Side-chain replacements in a nanobody against glutaredoxin-1

The starting design is a 119-residue nanobody modelled against a patch of helices and loops on its target, glutaredoxin-1. All structures and binding effects here are computed, and none comes from experiment.

Target: MSKAFVDGLLQSHKVVVFSKSYCPYCHKARSALDSVNVKPDALQWIEIDDRKDCDEIQNYLGSLTGARSVPRVFINGKFFGGGDDTAAAAKNGKLAKLLQEAGAI

Starting design: QVQLQESGGGLVQAGGSLRLSCAASGYPVSELVMAWYRQAPGKEREFVAAIFPDGGTLYADSVKGRFTISRDNAKNTVYLQMNSLKPEDTAVYYCAAFRHRDGDYIVYWGQGTQVTVSS

This is the structural model for those sequences.
Amino acid sequence: MSKAFVDGLLQSHKVVVFSKSYCPYCHKARSALDSVNVKPDALQWIEIDDRKDCDEIQNYLGSLTGARSVPRVFINGKFFGGGDDTAAAAKNGKLAKLLQEAGAI
Amino acid sequence: QVQLQESGGGLVQAGGSLRLSCAASGYPVSELVMAWYRQAPGKEREFVAAIFPDGGTLYADSVKGRFTISRDNAKNTVYLQMNSLKPEDTAVYYCAAFRHRDGDYIVYWGQGTQVTVSS
Repeated sequence: MSKAFVDGLLQSHKVVVFSKSYCPYCHKARSALDSVNVKPDALQWIEIDDRKDCDEIQNYLGSLTGARSVPRVFINGKFFGGGDDTAAAAKNGKLAKLLQEAGAI
Repeated sequence: QVQLQESGGGLVQAGGSLRLSCAASGYPVSELVMAWYRQAPGKEREFVAAIFPDGGTLYADSVKGRFTISRDNAKNTVYLQMNSLKPEDTAVYYCAAFRHRDGDYIVYWGQGTQVTVSS
């Protein structure tokens, strides 16, 4: 259930972010993605904190990425980083380059 | 274990200023992500501003350039300076503290303070 849900999102969207509502690091990731004008239809933003399977999703993300923490940002189905990683990549131009190559901007 | 108490809300005319305070106890604000959220009637609670342990700040687009978050570690207090206030800033303002542990976080909320901006 949770694995199939996560894998389906990663296969169907160019940028996927797993988030919890009110998480400041998730807001940091969102601000970074907005700053490079990611296409709305390329970005799937998932709030997991109210889901019954929230802990199961975090466990699976931990197995994929090495950490359960949010945000977990994926580009082209591959783990990119957390909130600080995404913000740093926005500042140095790497995020825009990766998203352009993915067709997400 | 972290307790938060907001103060400084009130009624202010459009174009005016207010300074909100959030006094924390139980944990140093310098080690927490401290944030302000607000909720207007009939709307969901929305992000306003955050200050991170490294001193970095983040603002919602709707308040950028008008609001400033800051902290005083000696007083264990976080502030929100609100300038050029507009009627759409009317809301209950909540202080929040985020303590990150083991790949997750624990969130603590204050009780909120009302800000009303009259036209």

Residues are numbered sequentially along each chain, without an antibody scheme. Binder V33 (CDR1), F52 (CDR2) and F98 (CDR3) gather around target P24. Framework residues Y37, R45 and W109 meet target Y22, while binder F47 and L58 lie against target H27. CDR3 also makes polar contacts with target K20, R68 and S69. Every replacement below is in the binder.

Is the D104E candidate a stronger or weaker binder than the starting design? Prediction: neither, about on par. The longer acid in CDR3 keeps the salt bridges to target K20 and R68. It adds a hydrogen bond to target Q58 but nears the negative charge of target D55, effects that may cancel.

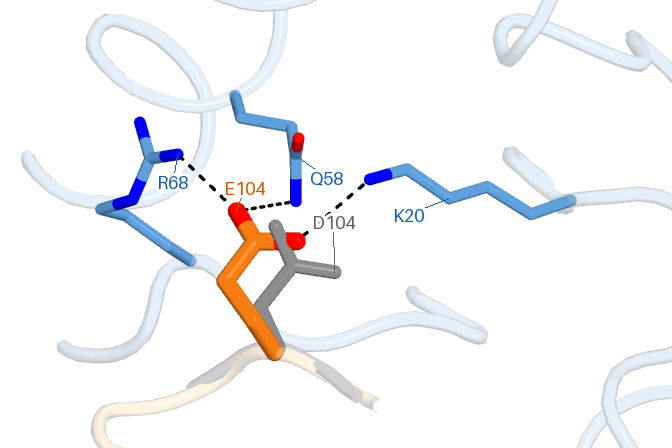
D104E with the old side chain in gray, the new one in orange and target K20, Q58 and R68 in blue. Only one of the repeated predictions is pictured each time, with dashes for its possible hydrogen bonds; the text counts only contacts that most of the models share.

Would you expect F52T with G103L to destabilise the complex? Prediction: yes, severely. Binder F52 rests against target P24, Y25 and K28, and binder G103 shares a backbone hydrogen bond with target S69. The candidate cannot be placed reliably, and the two effects cannot be separated.

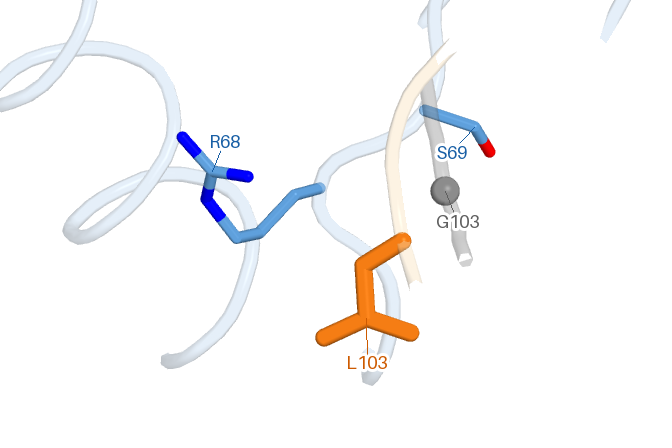
G103L beside target R68 and S69.

How does G103E change affinity? Prediction: it probably stays about the same. The hydrogen bond to target S69 survives, plausibly because it uses only backbone atoms.

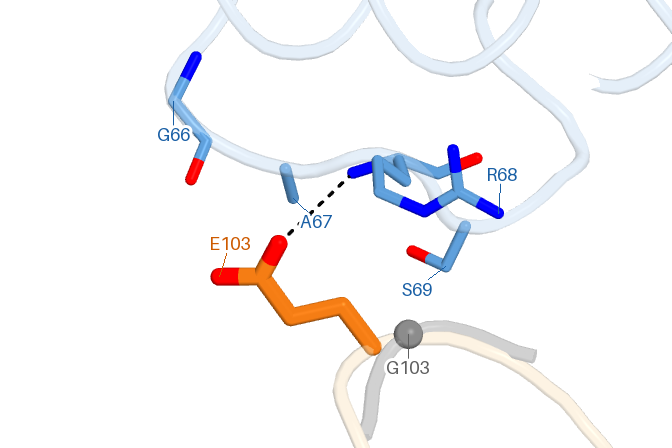
G103E beside the target stretch from G66 to S69.

Is complex formation favoured or disfavoured by F52S with L58I? Prediction: strongly disfavoured. Serine removes the ring that covers target P24, Y25 and K28, while isoleucine reshapes the side chain that meets target H27 and K28. Lost CDR2 packing is a reasonable guess, though no dependable arrangement emerges.

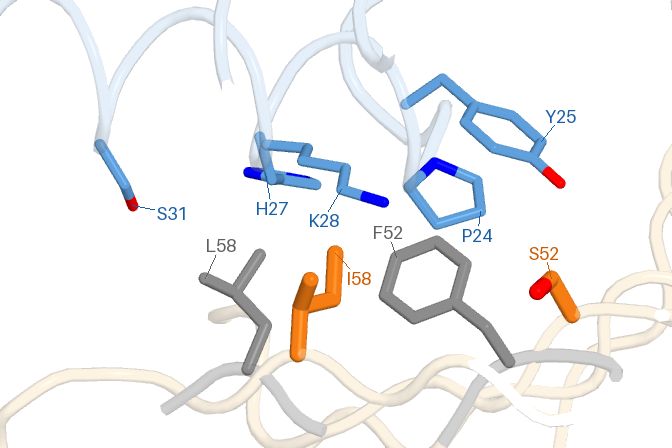
F52S and L58I with target P24, Y25, H27 and K28.

Does the candidate with V33L and Y105T bind more strongly or more weakly? Prediction: far more weakly. In the starting design, binder V33 touches target P24 and Y25, and binder Y105 touches target C23. One side chain grows and the other shrinks, but the model is too uncertain to show what happens to either contact.

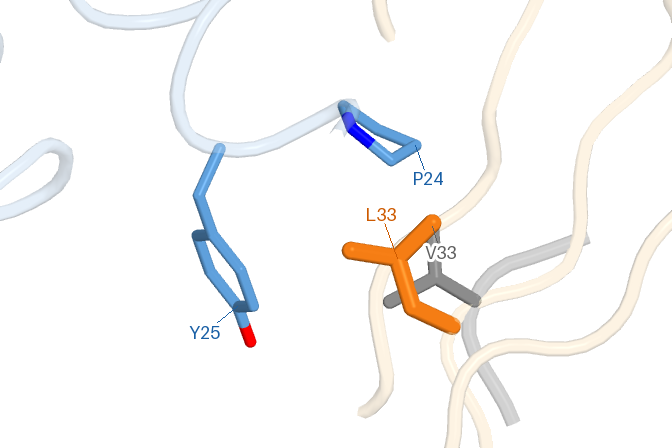
V33L beside target P24 and Y25.

Would D104E with Y105P destabilise the complex? Prediction: no, stability likely stays about the same. Glutamate retains the salt bridges to target K20 and R68. Proline gives up the tyrosine's contact with target C23, which suggests that contact is dispensable here.

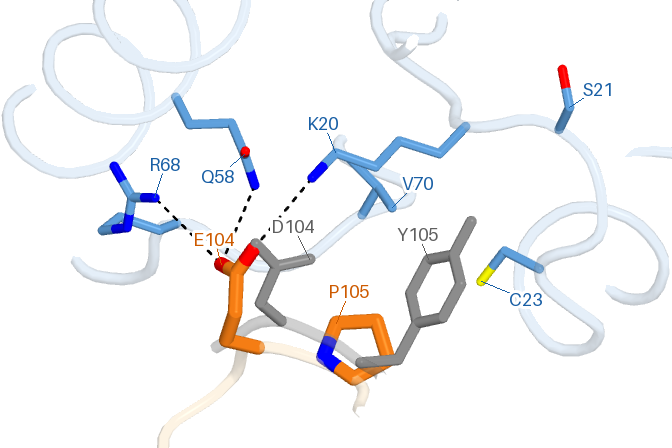
D104E and Y105P with target K20, C23, Q58 and R68.

How do F52T and D104T together change affinity? Prediction: they probably lower it sharply. The threonines replace the ring against target P24, Y25 and K28 and the charge paired with target K20 and R68. Either loss could matter, and there is no trustworthy bound structure to consult.

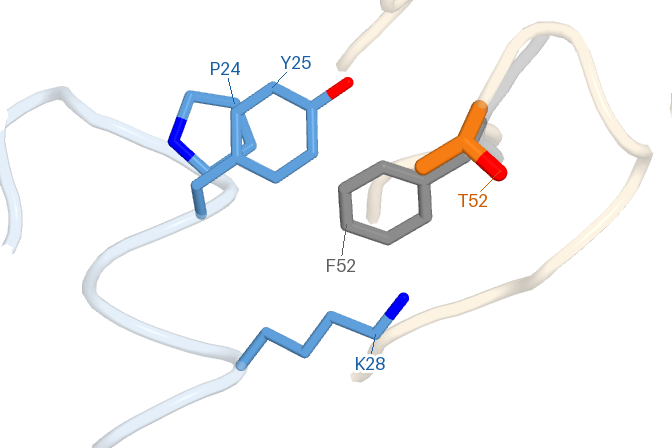
F52T beside target P24, Y25 and K28.

Is complex formation favoured or disfavoured by H100Y? Prediction: favoured. This CDR3 histidine has no consistent target contact, and the tyrosine only grazes target S69, too little to explain the gain. H100Y is carried forward, and this candidate succeeds the starting design as the best design so far.

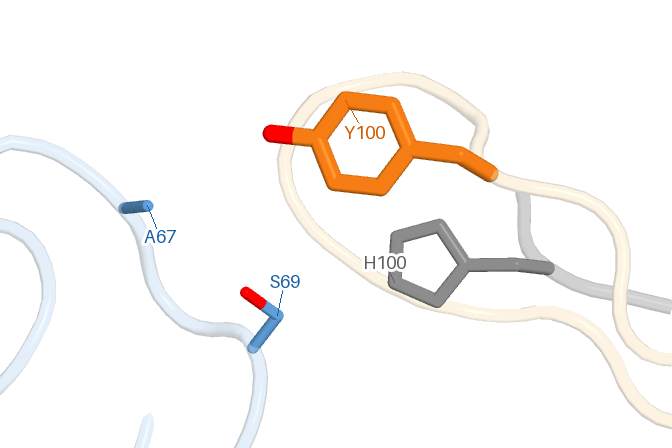
H100Y near target A67 and S69.

Is the V33L candidate a stronger or weaker binder than the best design so far? Prediction: weaker. Both valine and leucine contact target P24 and Y25. The extra bulk finds no new partner and may crowd this spot.

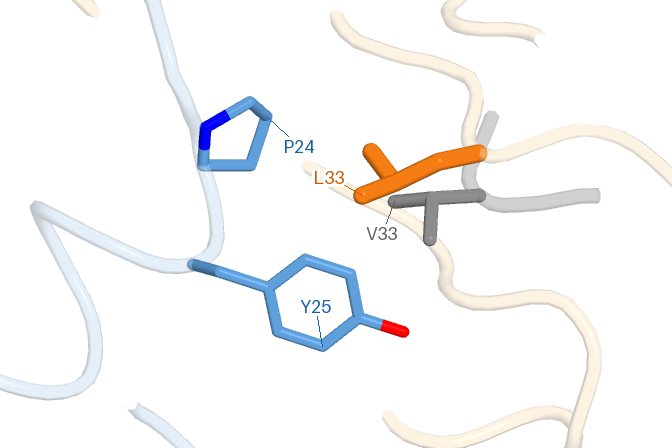
V33L with target P24 and Y25.

Would you expect E31D to destabilise the complex? Prediction: no, stability is likely unchanged. This CDR1 replacement keeps the charge, and neither acid makes lasting contact with the target. Binder E31 stays.

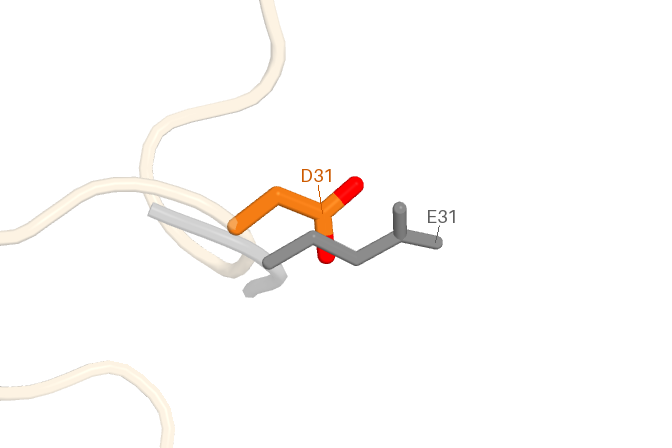
E31D, with no target residue near enough to draw.

How does F52Q with G103L change affinity? Prediction: it probably falls a long way. A flexible polar side chain replaces the ring against target P24, Y25 and K28, and leucine may restrict the backbone that bonds to target S69. Both ideas are tentative, since the candidate has no convincing placement.

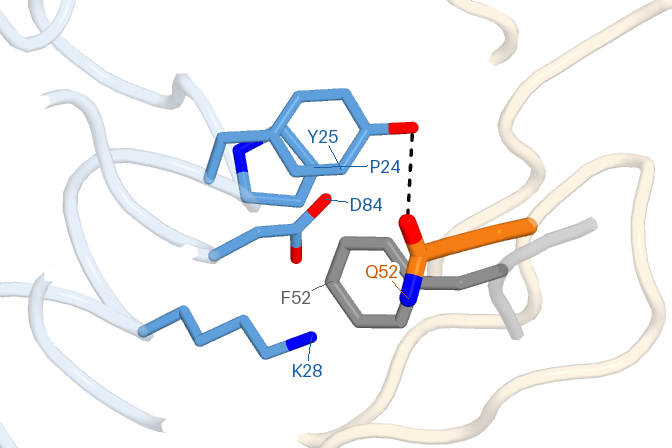
F52Q with target P24, Y25, K28 and D84.

Is complex formation favoured or disfavoured by L58Y with Y105V? Prediction: strongly disfavoured. Binder position 58 keeps target K28 but trades target H27 for S31. Binder Y105 lies against target Y25 and S69 in the best design so far, and valine holds neither. The nanobody shifts, bringing its Y100 against target Y25, while its D104 loses a hydrogen bond to target Q58 and the salt bridge to target R68. Either replacement could drive this rearrangement.

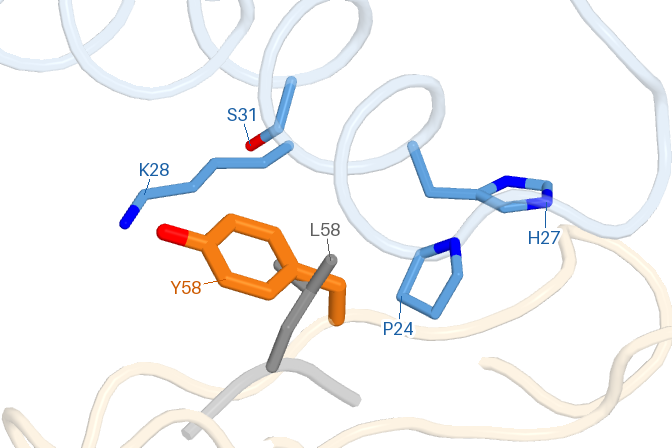
L58Y beside target P24, H27, K28 and S31.

Does P53I with F98Y make a stronger or weaker binder? Prediction: stronger. In CDR2, position 53 loses a glancing contact with target Y25. The ring at binder position 98 keeps target P24 and exchanges target Y22 for C23, while binder Y37 gains a hydrogen bond to target H27. This pair alone cannot apportion the credit, and both replacements join H100Y in the best design so far.

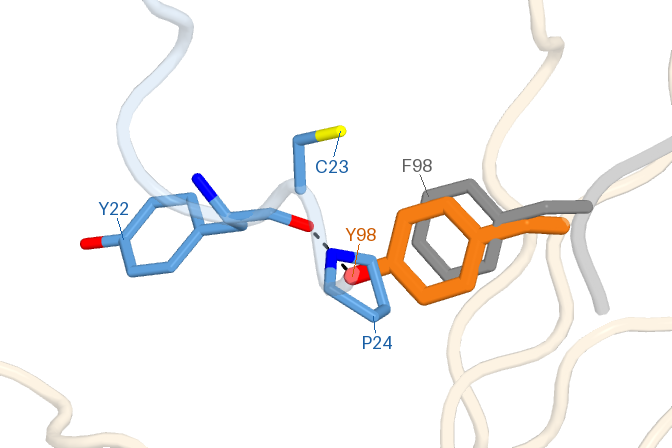
F98Y beside target Y22, C23 and P24.

Would you expect Y98F to destabilise the complex? Prediction: yes, it likely does. The ring returns from target C23 to Y22, still touching P24, and binder Y37 loses its bond to target H27. Because binder I53 remains, this isolates a preference for tyrosine over phenylalanine, perhaps through how the ring seats. Binder Y98 stays.

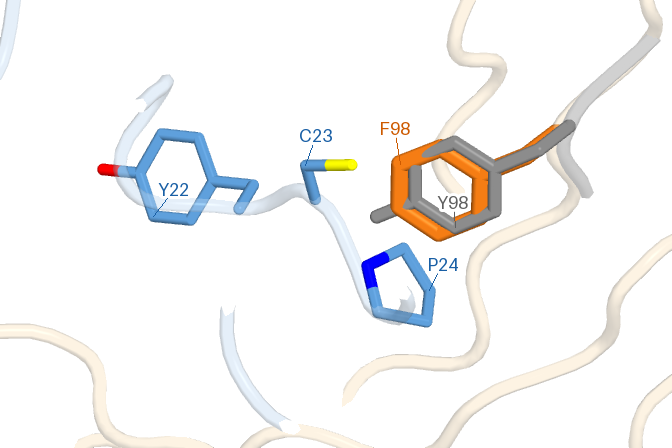
Y98F beside target Y22, C23 and P24.

How do F52W and L58T together change affinity? Prediction: they probably lower it greatly. Tryptophan may be too large against target P24, Y25 and K28, or threonine too short and polar to cover target H27 and K28. No reliable complex is available to decide.

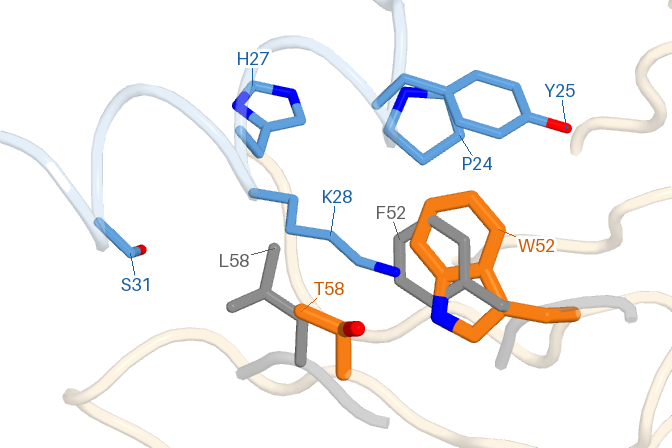
F52W and L58T with target P24, Y25, H27 and K28.

Is complex formation favoured or disfavoured by V33A with Y98L? Prediction: favoured. Alanine keeps target Y25 but releases P24, while leucine preserves the contacts with target C23 and P24. Binder A35, V107 and D104 gain packing against target P24, Y22 and R68, respectively. In exchange, binder Y37 loses its bond to target H27, binder R45 leaves target Y22, and binder D104 loses its salt bridge to target K20. Smaller side chains may let the surfaces settle closer, though neither replacement is tested alone. Both are kept.

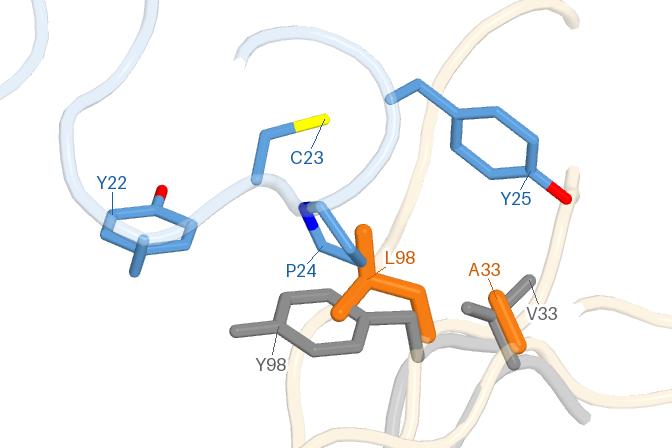
V33A and Y98L with target Y22, C23, P24 and Y25.

The best design overall carries V33A, P53I, F98L and H100Y relative to the start, and it is predicted to bind far better, with a confidently modelled interface.

Final design: QVQLQESGGGLVQAGGSLRLSCAASGYPVSELAMAWYRQAPGKEREFVAAIFIDGGTLYADSVKGRFTISRDNAKNTVYLQMNSLKPEDTAVYYCAALRYRDGDYIVYWGQGTQVTVSS

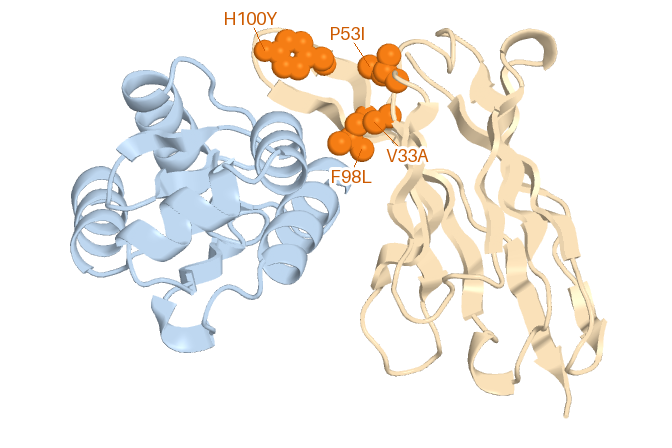
The whole final complex, with the target pale blue, the binder pale orange and side chains that differ from the start as orange spheres.

For this target, the predictions favour close nonpolar packing around its Y22 to K28 stretch. On the binder, that means the compact pair A33 and L98, phenylalanine at 52 and leucine at 58, supported by A35, Y37, F47, V107 and W109. They also favour an acid, aspartate or glutamate, at binder position 104 facing target R68, and a backbone at 103 that can bond to target S69. Tyrosine at binder position 100 helps for unclear reasons.

The predictions argue against enlarging binder position 33 to leucine. They also urge caution at binder F52 and L58: every candidate that changes either fares far worse, although each of those candidates carries two replacements.